This site asks a binder to cover exposed hydrophobic side chains while also satisfying the charges and bare backbone groups around them, many of them on loops. The target is a tubulin/FtsZ GTPase domain-containing protein from Arcobacteraceae, possibly just one domain of it, and the starting design is a helical minibinder of 94 residues.

Target sequence: MKKVTIIGLGGAGINFLNYLRKKELKNLDLKLLPIEDENIDKNLIEKEIIKDSKVFVVFGVGSNIEKYLLLSDILNQLNLISSYIVLKPFSFEAKTKLQQFENIVEKFKDKSLKIIENDIIQSLGDNLSIKDGFENIDNEIFEFIKLELSKS

Starting binder: MTEEELDREIYEEVGDLTPKEFMRFARRLQNDEIGPSGSLRDAIREVREEAKEDSDFFEEYREEYREKSSDPPGFRDFYFFVVDFAVKLFRRRR

In silico complex, binder last:
Amino acid sequence: MKKVTIIGLGGAGINFLNYLRKKELKNLDLKLLPIEDENIDKNLIEKEIIKDSKVFVVFGVGSNIEKYLLLSDILNQLNLISSYIVLKPFSFEAKTKLQQFENIVEKFKDKSLKIIENDIIQSLGDNLSIKDGFENIDNEIFEFIKLELSKS
Amino acid sequence: MTEEELDREIYEEVGDLTPKEFMRFARRLQNDEIGPSGSLRDAIREVREEAKEDSDFFEEYREEYREKSSDPPGFRDFYFFVVDFAVKLFRRRR
């Protein structure tokens, strides 16, 4: 049985975990670990994470990029194979959000980073409800995680 | 109807709005422009009618909101803030 830890970091990440709690995942030793931005602590993560698990970290863009780097350092210190999944802000959001996103991409260029674009909602049509749009984005994250887990 | 069922109804009604409809709903809440009846269904109906008009509301919100804050919340965080505010408001008007 594969051992998997999915960390939801910050609001968007935690909301994705709430999406996952409504799903039935089979044949996994799975831990969903919500982490608020201000509560990144190595001892807590080491206690809660499944040892030797494959780790996915899901997060949206925030102003304090150092918290994302801190978490990646902690996971490295714990010798865990980690994949990072960042939500690219909508194109209509503030320029500062888009700049923060570009900074994240630069700092994570040597890591396994998957970019999920919020803008895919707009490509699905103007009549899509906000709830359905967010669920489509969360499903894209879920499908990516399932694909990564199928690779071995 | 339990409070949990009412909360879920609010989440579903607001979540069923398109982005344009939602922005008009959020603006009404921010400006205290919910009518005297105070019902969620009336508010939803009204913003849906308003959103049928050809308007640039989404672009106006983006320009106005982006310029007024050095660190604005992400849109998804804003959405859930509006939903939470609506839950509190309409619980009091039951």

All structures and binding changes here are computed predictions, not experimental observations. Each design is built from and compared with the reference, meaning the best design so far, and every change is in the binder.

## Design 1: position 75

Phe75Met scores far below the starting design. In the binder's fifth helix, Phe75 lies against target Phe90, Phe92, Glu93, Ile130 and Phe134, and its backbone hydrogen-bonds to Glu93. With methionine, the model cannot place the binder reliably. Methionine is hydrophobic too, so this aromatic cluster probably needs the shape and rigidity of a ring.

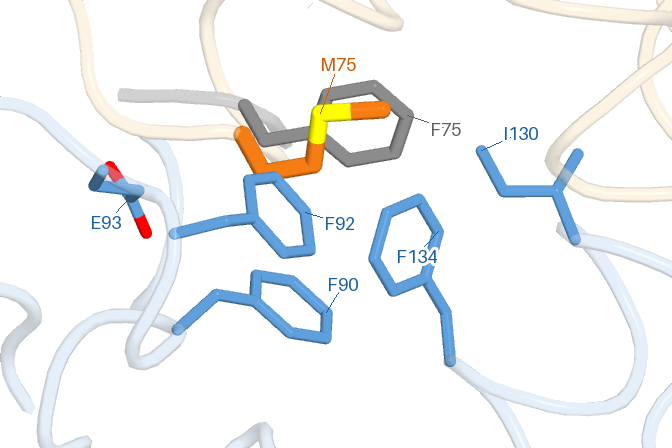
Phe75Met beside target Phe90, Phe92, Ile130 and Phe134, with the old side chain gray, the new one orange and target residues blue. Here and below, any dashes link polar atoms that lie close in one sampled model; the discussion ignores those that don't recur across predictions.

## Design 2: position 19

Pro19Val comes out ahead in the prediction and becomes the reference. In helix 2, proline touches target Ile130, whereas valine meets Phe92. Binder Arg62 gains a hydrogen bond to the backbone of target Ser91 and replaces binder Arg66 against Ala94, while binder Gly15 loses its bond to target Ser129. The benefit may come from covering Phe92 with a branched hydrophobic group, or from the accompanying readjustment.

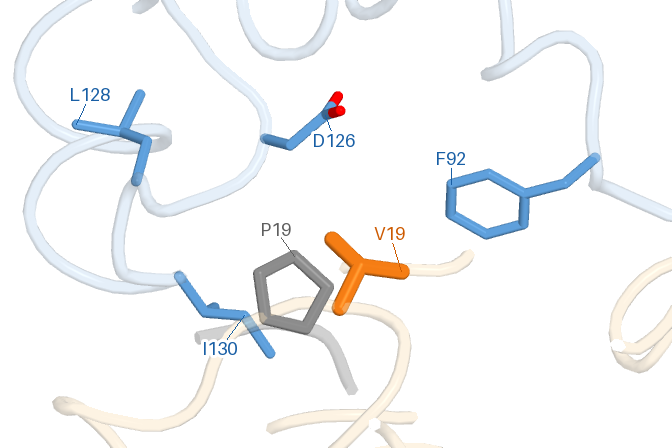
Pro19Val with target Phe92, Asp126, Leu128 and Ile130.

## Design 3: positions 57 and 76

With Phe57Tyr + Arg76Tyr, predicted affinity is higher, and both changes carry forward. Position 57, in helix 4, has no lasting contact with the target in either form. Arg76, in helix 5, touches target Asn15 and Phe134, bonds to the latter's backbone and forms a salt bridge with Asp138. Tyrosine gives up those polar links but spreads across target Gly11, Ala12, Asn15, Leu87, Phe90 and Phe134.

Binder Asp71 and Asp77 also gain hydrogen bonds, to target Gln100 and the Gly11 backbone respectively. Burying the ring at 76 is the likelier explanation, though the changes are not tested separately.

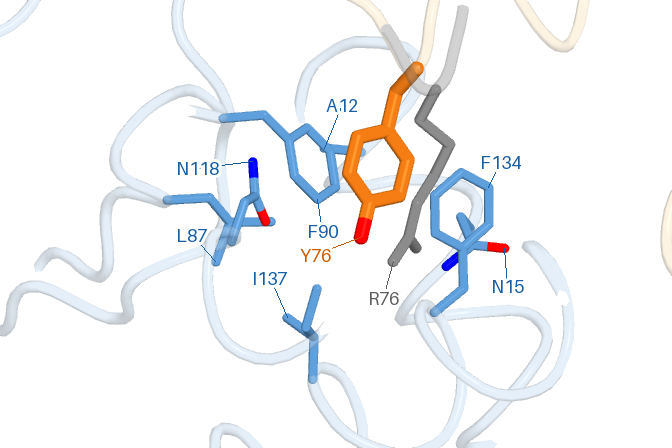
Arg76Tyr among target Ala12, Asn15, Leu87, Phe90 and Phe134.

## Design 4: position 79

Tyr79Leu is less likely to bind, by the model, and is dropped. Either side chain reaches from helix 5 to target Ile130 and Phe134, and binder Phe80 even adds a contact with target Gly11. The contacts do not explain the decline; perhaps leucine covers the same patch less fully than a ring.

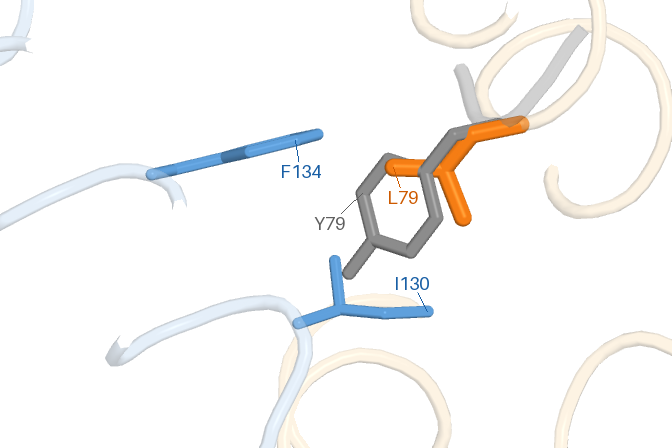
Tyr79Leu next to target Ile130 and Phe134.

## Design 5: positions 30 and 76

Gln30Glu + Tyr76Arg scores below the reference. Position 30, in helix 2, makes no consistent target contact either way. Arginine recovers the salt bridge to target Asp138 but keeps only Phe134 of tyrosine's partners, and binder Asp77 loses its bond to target Gly11. This again suggests that broad packing is worth more here than an ion pair.

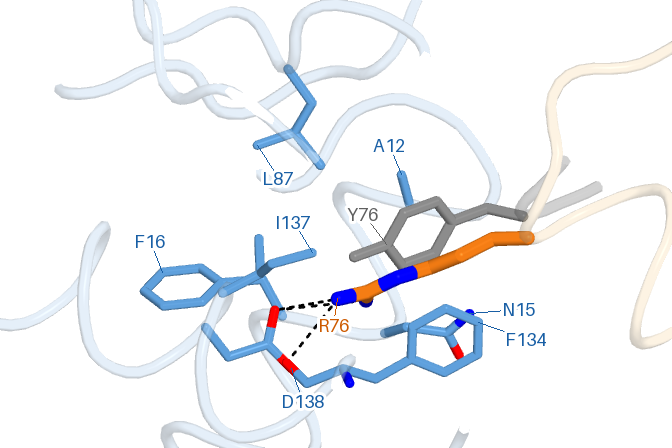
Tyr76Arg with target Asn15, Leu87, Phe134 and Asp138.

## Design 6: positions 15, 58 and 72

Gly15Ala + Phe58Glu + Pro72Glu comes out about level, so the reference stands. Ala15, in helix 1, preserves the main-chain hydrogen bonds to target Ile130 and Lys131. Glu58, in helix 4, brings a like charge near target Asp126, where phenylalanine had no regular contact. In the loop, Glu72 keeps proline's backbone bond to target Lys97 but leaves Ala94.

Among other shifts, binder Asp16 loses its salt bridge to target Lys131, while the backbone of binder Ser70 gains a bond to target Gln100. Gains and losses may be cancelling.

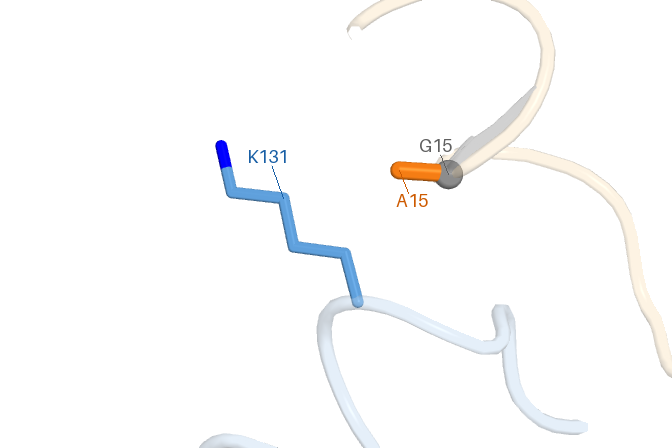
Gly15Ala beside target Lys131.

## Design 7: positions 22, 73 and 76

Phe22Trp + Pro73Ala + Tyr76Gln falls far behind in the prediction. Trp22, in helix 2, still meets target Ile130, and loop position 73 still only grazes Lys97. Gln76 retains target Ala12, Asn15 and Phe134 but loses Gly11, Leu87 and Phe90. Binder Asp71 also loses its salt bridge to Lys97, and binder Gly15 its bond to Ile130, although target Phe92 gains contacts. The missing ring at 76 is a plausible cause, but the bulkier tryptophan could contribute.

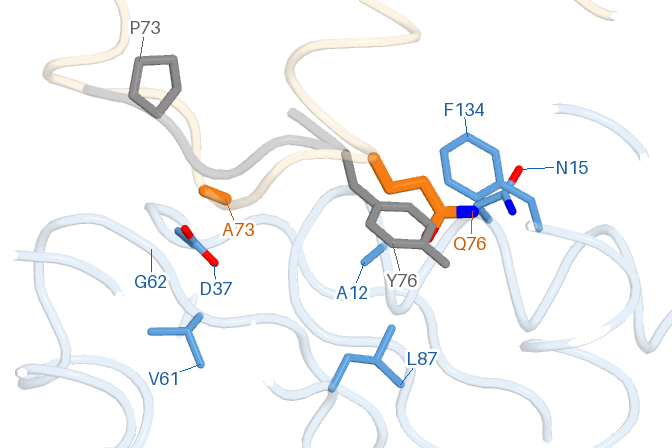
Tyr76Gln and Pro73Ala with target Ala12, Asn15, Val61, Leu87 and Phe134.

## Design 8: positions 15 and 70

Gly15Ser + Ser70Asn leaves predicted affinity essentially unchanged and is not kept. Ser15 holds the main-chain bond to target Lys131 but not that to Ile130. Loop residue 70 merely brushes target Thr96 before and after. Both positions seem tolerant of modest polar replacements.

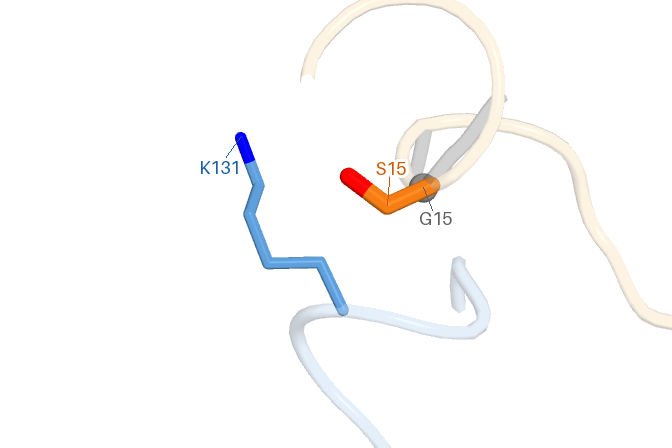
Gly15Ser beside target Lys131.

## Design 9: positions 62, 75 and 76

Arg62Met + Phe75Ile + Tyr76Ile is much less likely to bind, by the model. In the reference, Arg62 leans from helix 4 onto target Phe92, while the rings at 75 and 76 share target Phe90 and Phe134. The variant yields no dependable complex. Beta-branched isoleucines probably lack the rings' reach and flat faces, though no single change can be blamed.

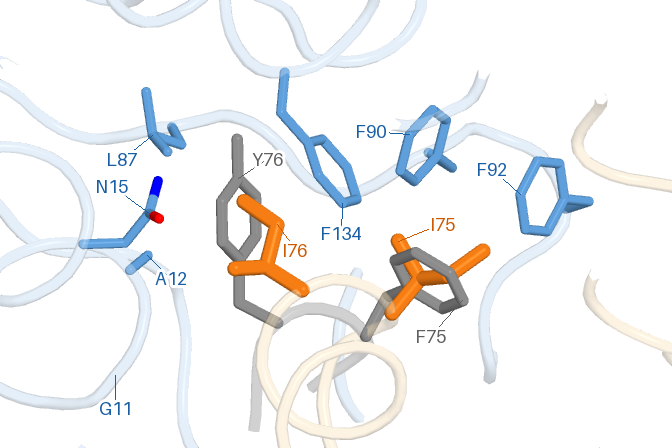
Tyr76Ile and Phe75Ile with target Leu87, Phe90, Phe92 and Phe134.

## Design 10: positions 66, 72 and 79

Arg66Asn + Pro72Phe + Tyr79Lys scores far below the reference. Beforehand, Arg66 in helix 4 rests against target Glu93 and Ala94, Pro72 against Ala94, and Tyr79 against Ile130 and Phe134. Afterwards the binder's placement is uncertain. A lysine charge on that hydrophobic patch could be costly, as could shortening residue 66 or crowding the loop.

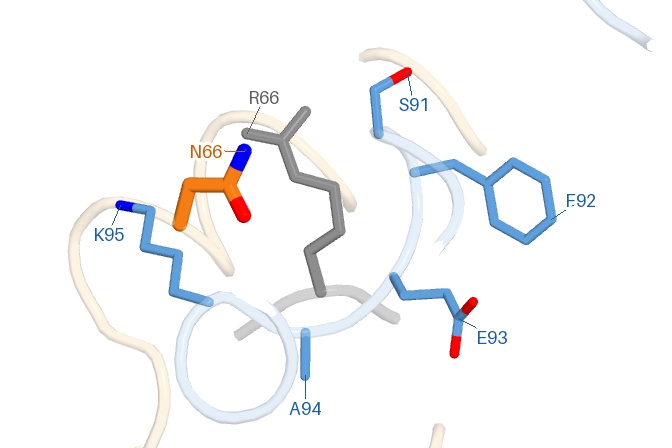
Arg66Asn, laid onto the reference pose, near target Phe92, Glu93 and Ala94.

## Design 11: position 75

Predicted affinity is far lower with Phe75Tyr. Only a hydroxyl is added to the ring that sits among target Phe90, Phe92, Ile130 and Phe134, yet no convincing bound arrangement remains. Together with the methionine result, this suggests a snug nonpolar pocket with neither room nor a partner for the hydroxyl.

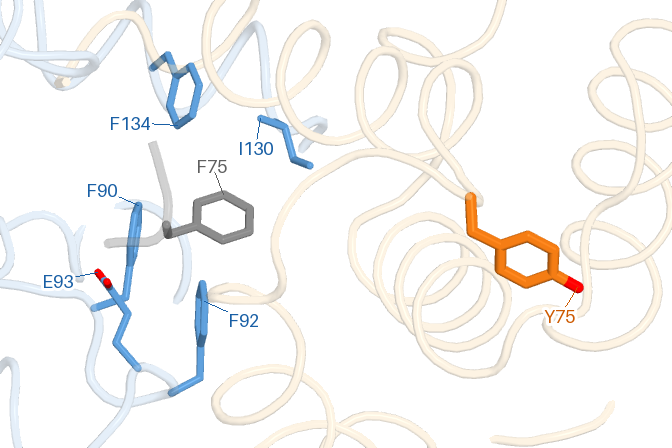
Phe75Tyr, laid onto the reference pose, among target Phe90, Phe92, Ile130 and Phe134.

## Design 12: position 74

Gly74Glu comes out far behind in the prediction. This glycine, in the loop just before helix 5, only skims target Val61, Glu93 and Lys97, but with glutamate the model cannot settle on a complex. Crowding, repulsion from Glu93 or the loss of a backbone turn suited to glycine could each be responsible.

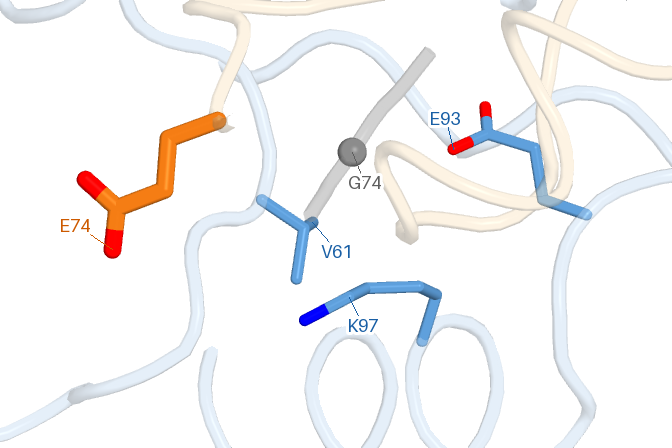
Gly74Glu, laid onto the reference pose, near target Val61, Glu93 and Lys97.

## Design 13: positions 76 and 77

Tyr76Glu + Asp77Asn gives much lower predicted affinity. Glu76 hydrogen-bonds to target Asn15 but no longer reaches Gly11, Leu87 or Phe90. Its helix neighbour Asn77 loses aspartate's bond to the Gly11 backbone, and binder Asp71 lets go of target Gln100. The new bond apparently cannot repay these losses and the cost of a charge in largely nonpolar surroundings.

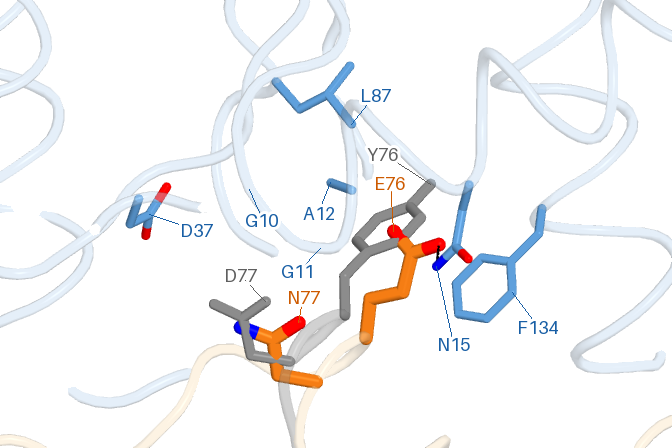
Tyr76Glu and Asp77Asn with target Gly11, Ala12, Asn15, Asp37 and Phe134.

## Design 14: position 12

Glu12Asp scores about the same as the reference and is not adopted. Either acid makes only glancing contact from helix 1 with target Lys131, so shortening the side chain presumably disturbs little.

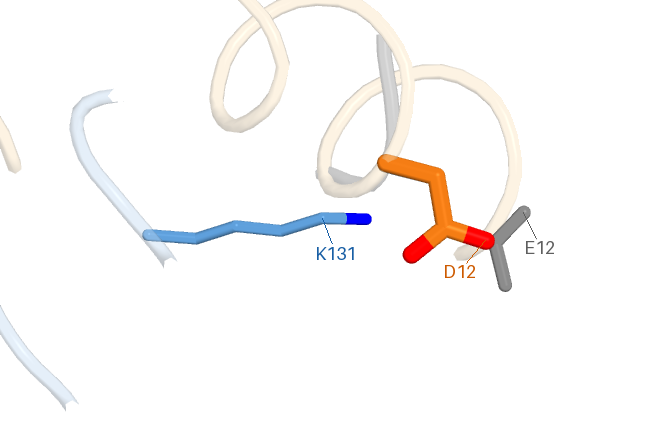
Glu12Asp near target Lys131.

## Design 15: position 17

By the model, Leu17Lys makes binding far less likely. Leu17, in the loop after helix 1, forms a main-chain hydrogen bond with target Ile130. Lysine could in principle do the same, yet the variant has no well-defined binding mode. That bond alone does not explain the result; leucine may help hold the binder's own loop in shape.

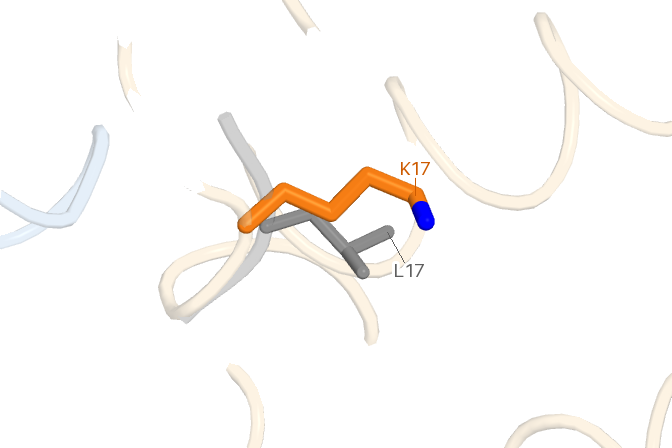
Leu17Lys, with no target residue close enough to be drawn.

## Design 16: positions 15, 58 and 79

Gly15Ala + Phe58Glu + Tyr79Phe scores above the reference and replaces it. Ala15 keeps its main-chain bonds and now also rests against target Lys131, while Glu58 makes no persistent contact. Phe79 covers target Ile130 and Phe134 as tyrosine did. Binder Met23 gains contact with target Phe92, and binder Asp16 loses its salt bridge to Lys131.

The first two changes also appear in the neutral design 6, hinting that a ring without a hydroxyl better suits position 79. However, Pro72Glu could have masked a benefit there.

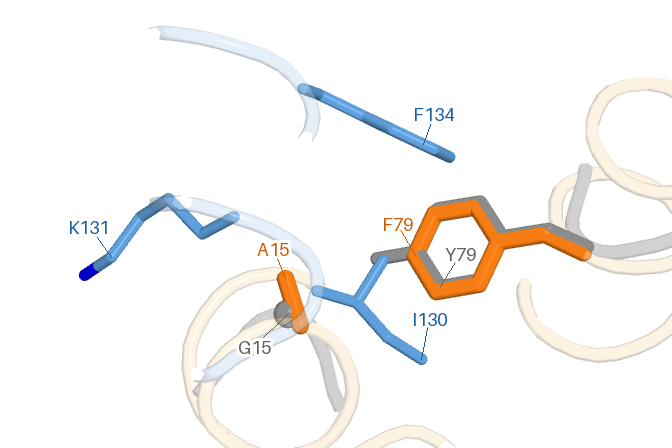
Gly15Ala and Tyr79Phe with target Ile130, Lys131 and Phe134.

## What the predictions favor

Design 16 is the best overall, with far higher predicted affinity than the start. It carries Gly15Ala + Pro19Val + Phe57Tyr + Phe58Glu + Arg76Tyr + Tyr79Phe.

Final binder: MTEEELDREIYEEVADLTVKEFMRFARRLQNDEIGPSGSLRDAIREVREEAKEDSDYEEEYREEYREKSSDPPGFYDFFFFVVDFAVKLFRRRR

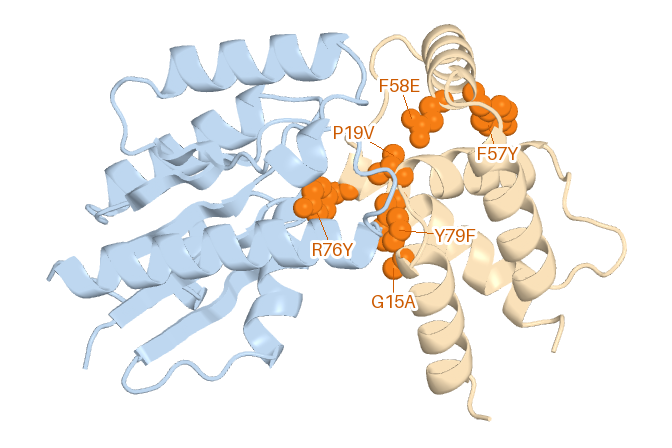
The final complex, with the target pale blue, the binder pale orange and side chains that differ from the start as orange spheres.

The predictions favor an aromatic face on binder helix 5: phenylalanine at 75 amid target Phe90, Phe92, Ile130 and Phe134, tyrosine at 76 reaching toward target Leu87, and a ring at 79 over Ile130 and Phe134. Binder Val19 extends this hydrophobic cover onto Phe92.

Around that core, the favored designs keep polar anchors. The binder backbone at 15 and 17 pairs with target Ile130 and Lys131, binder Asp71 with target Lys97 and Gln100, and binder Asp77 with the backbone of target Gly11. Binder positions 12, 15 and 70 appear to accept conservative changes.

The model argues against methionine or even tyrosine at 75, against leucine at 79 and, from combined changes only, against trading the ring at 76 for a charged or smaller side chain. It also disfavors glutamate in place of binder Gly74 and lysine in place of Leu17, however modest their direct contacts look.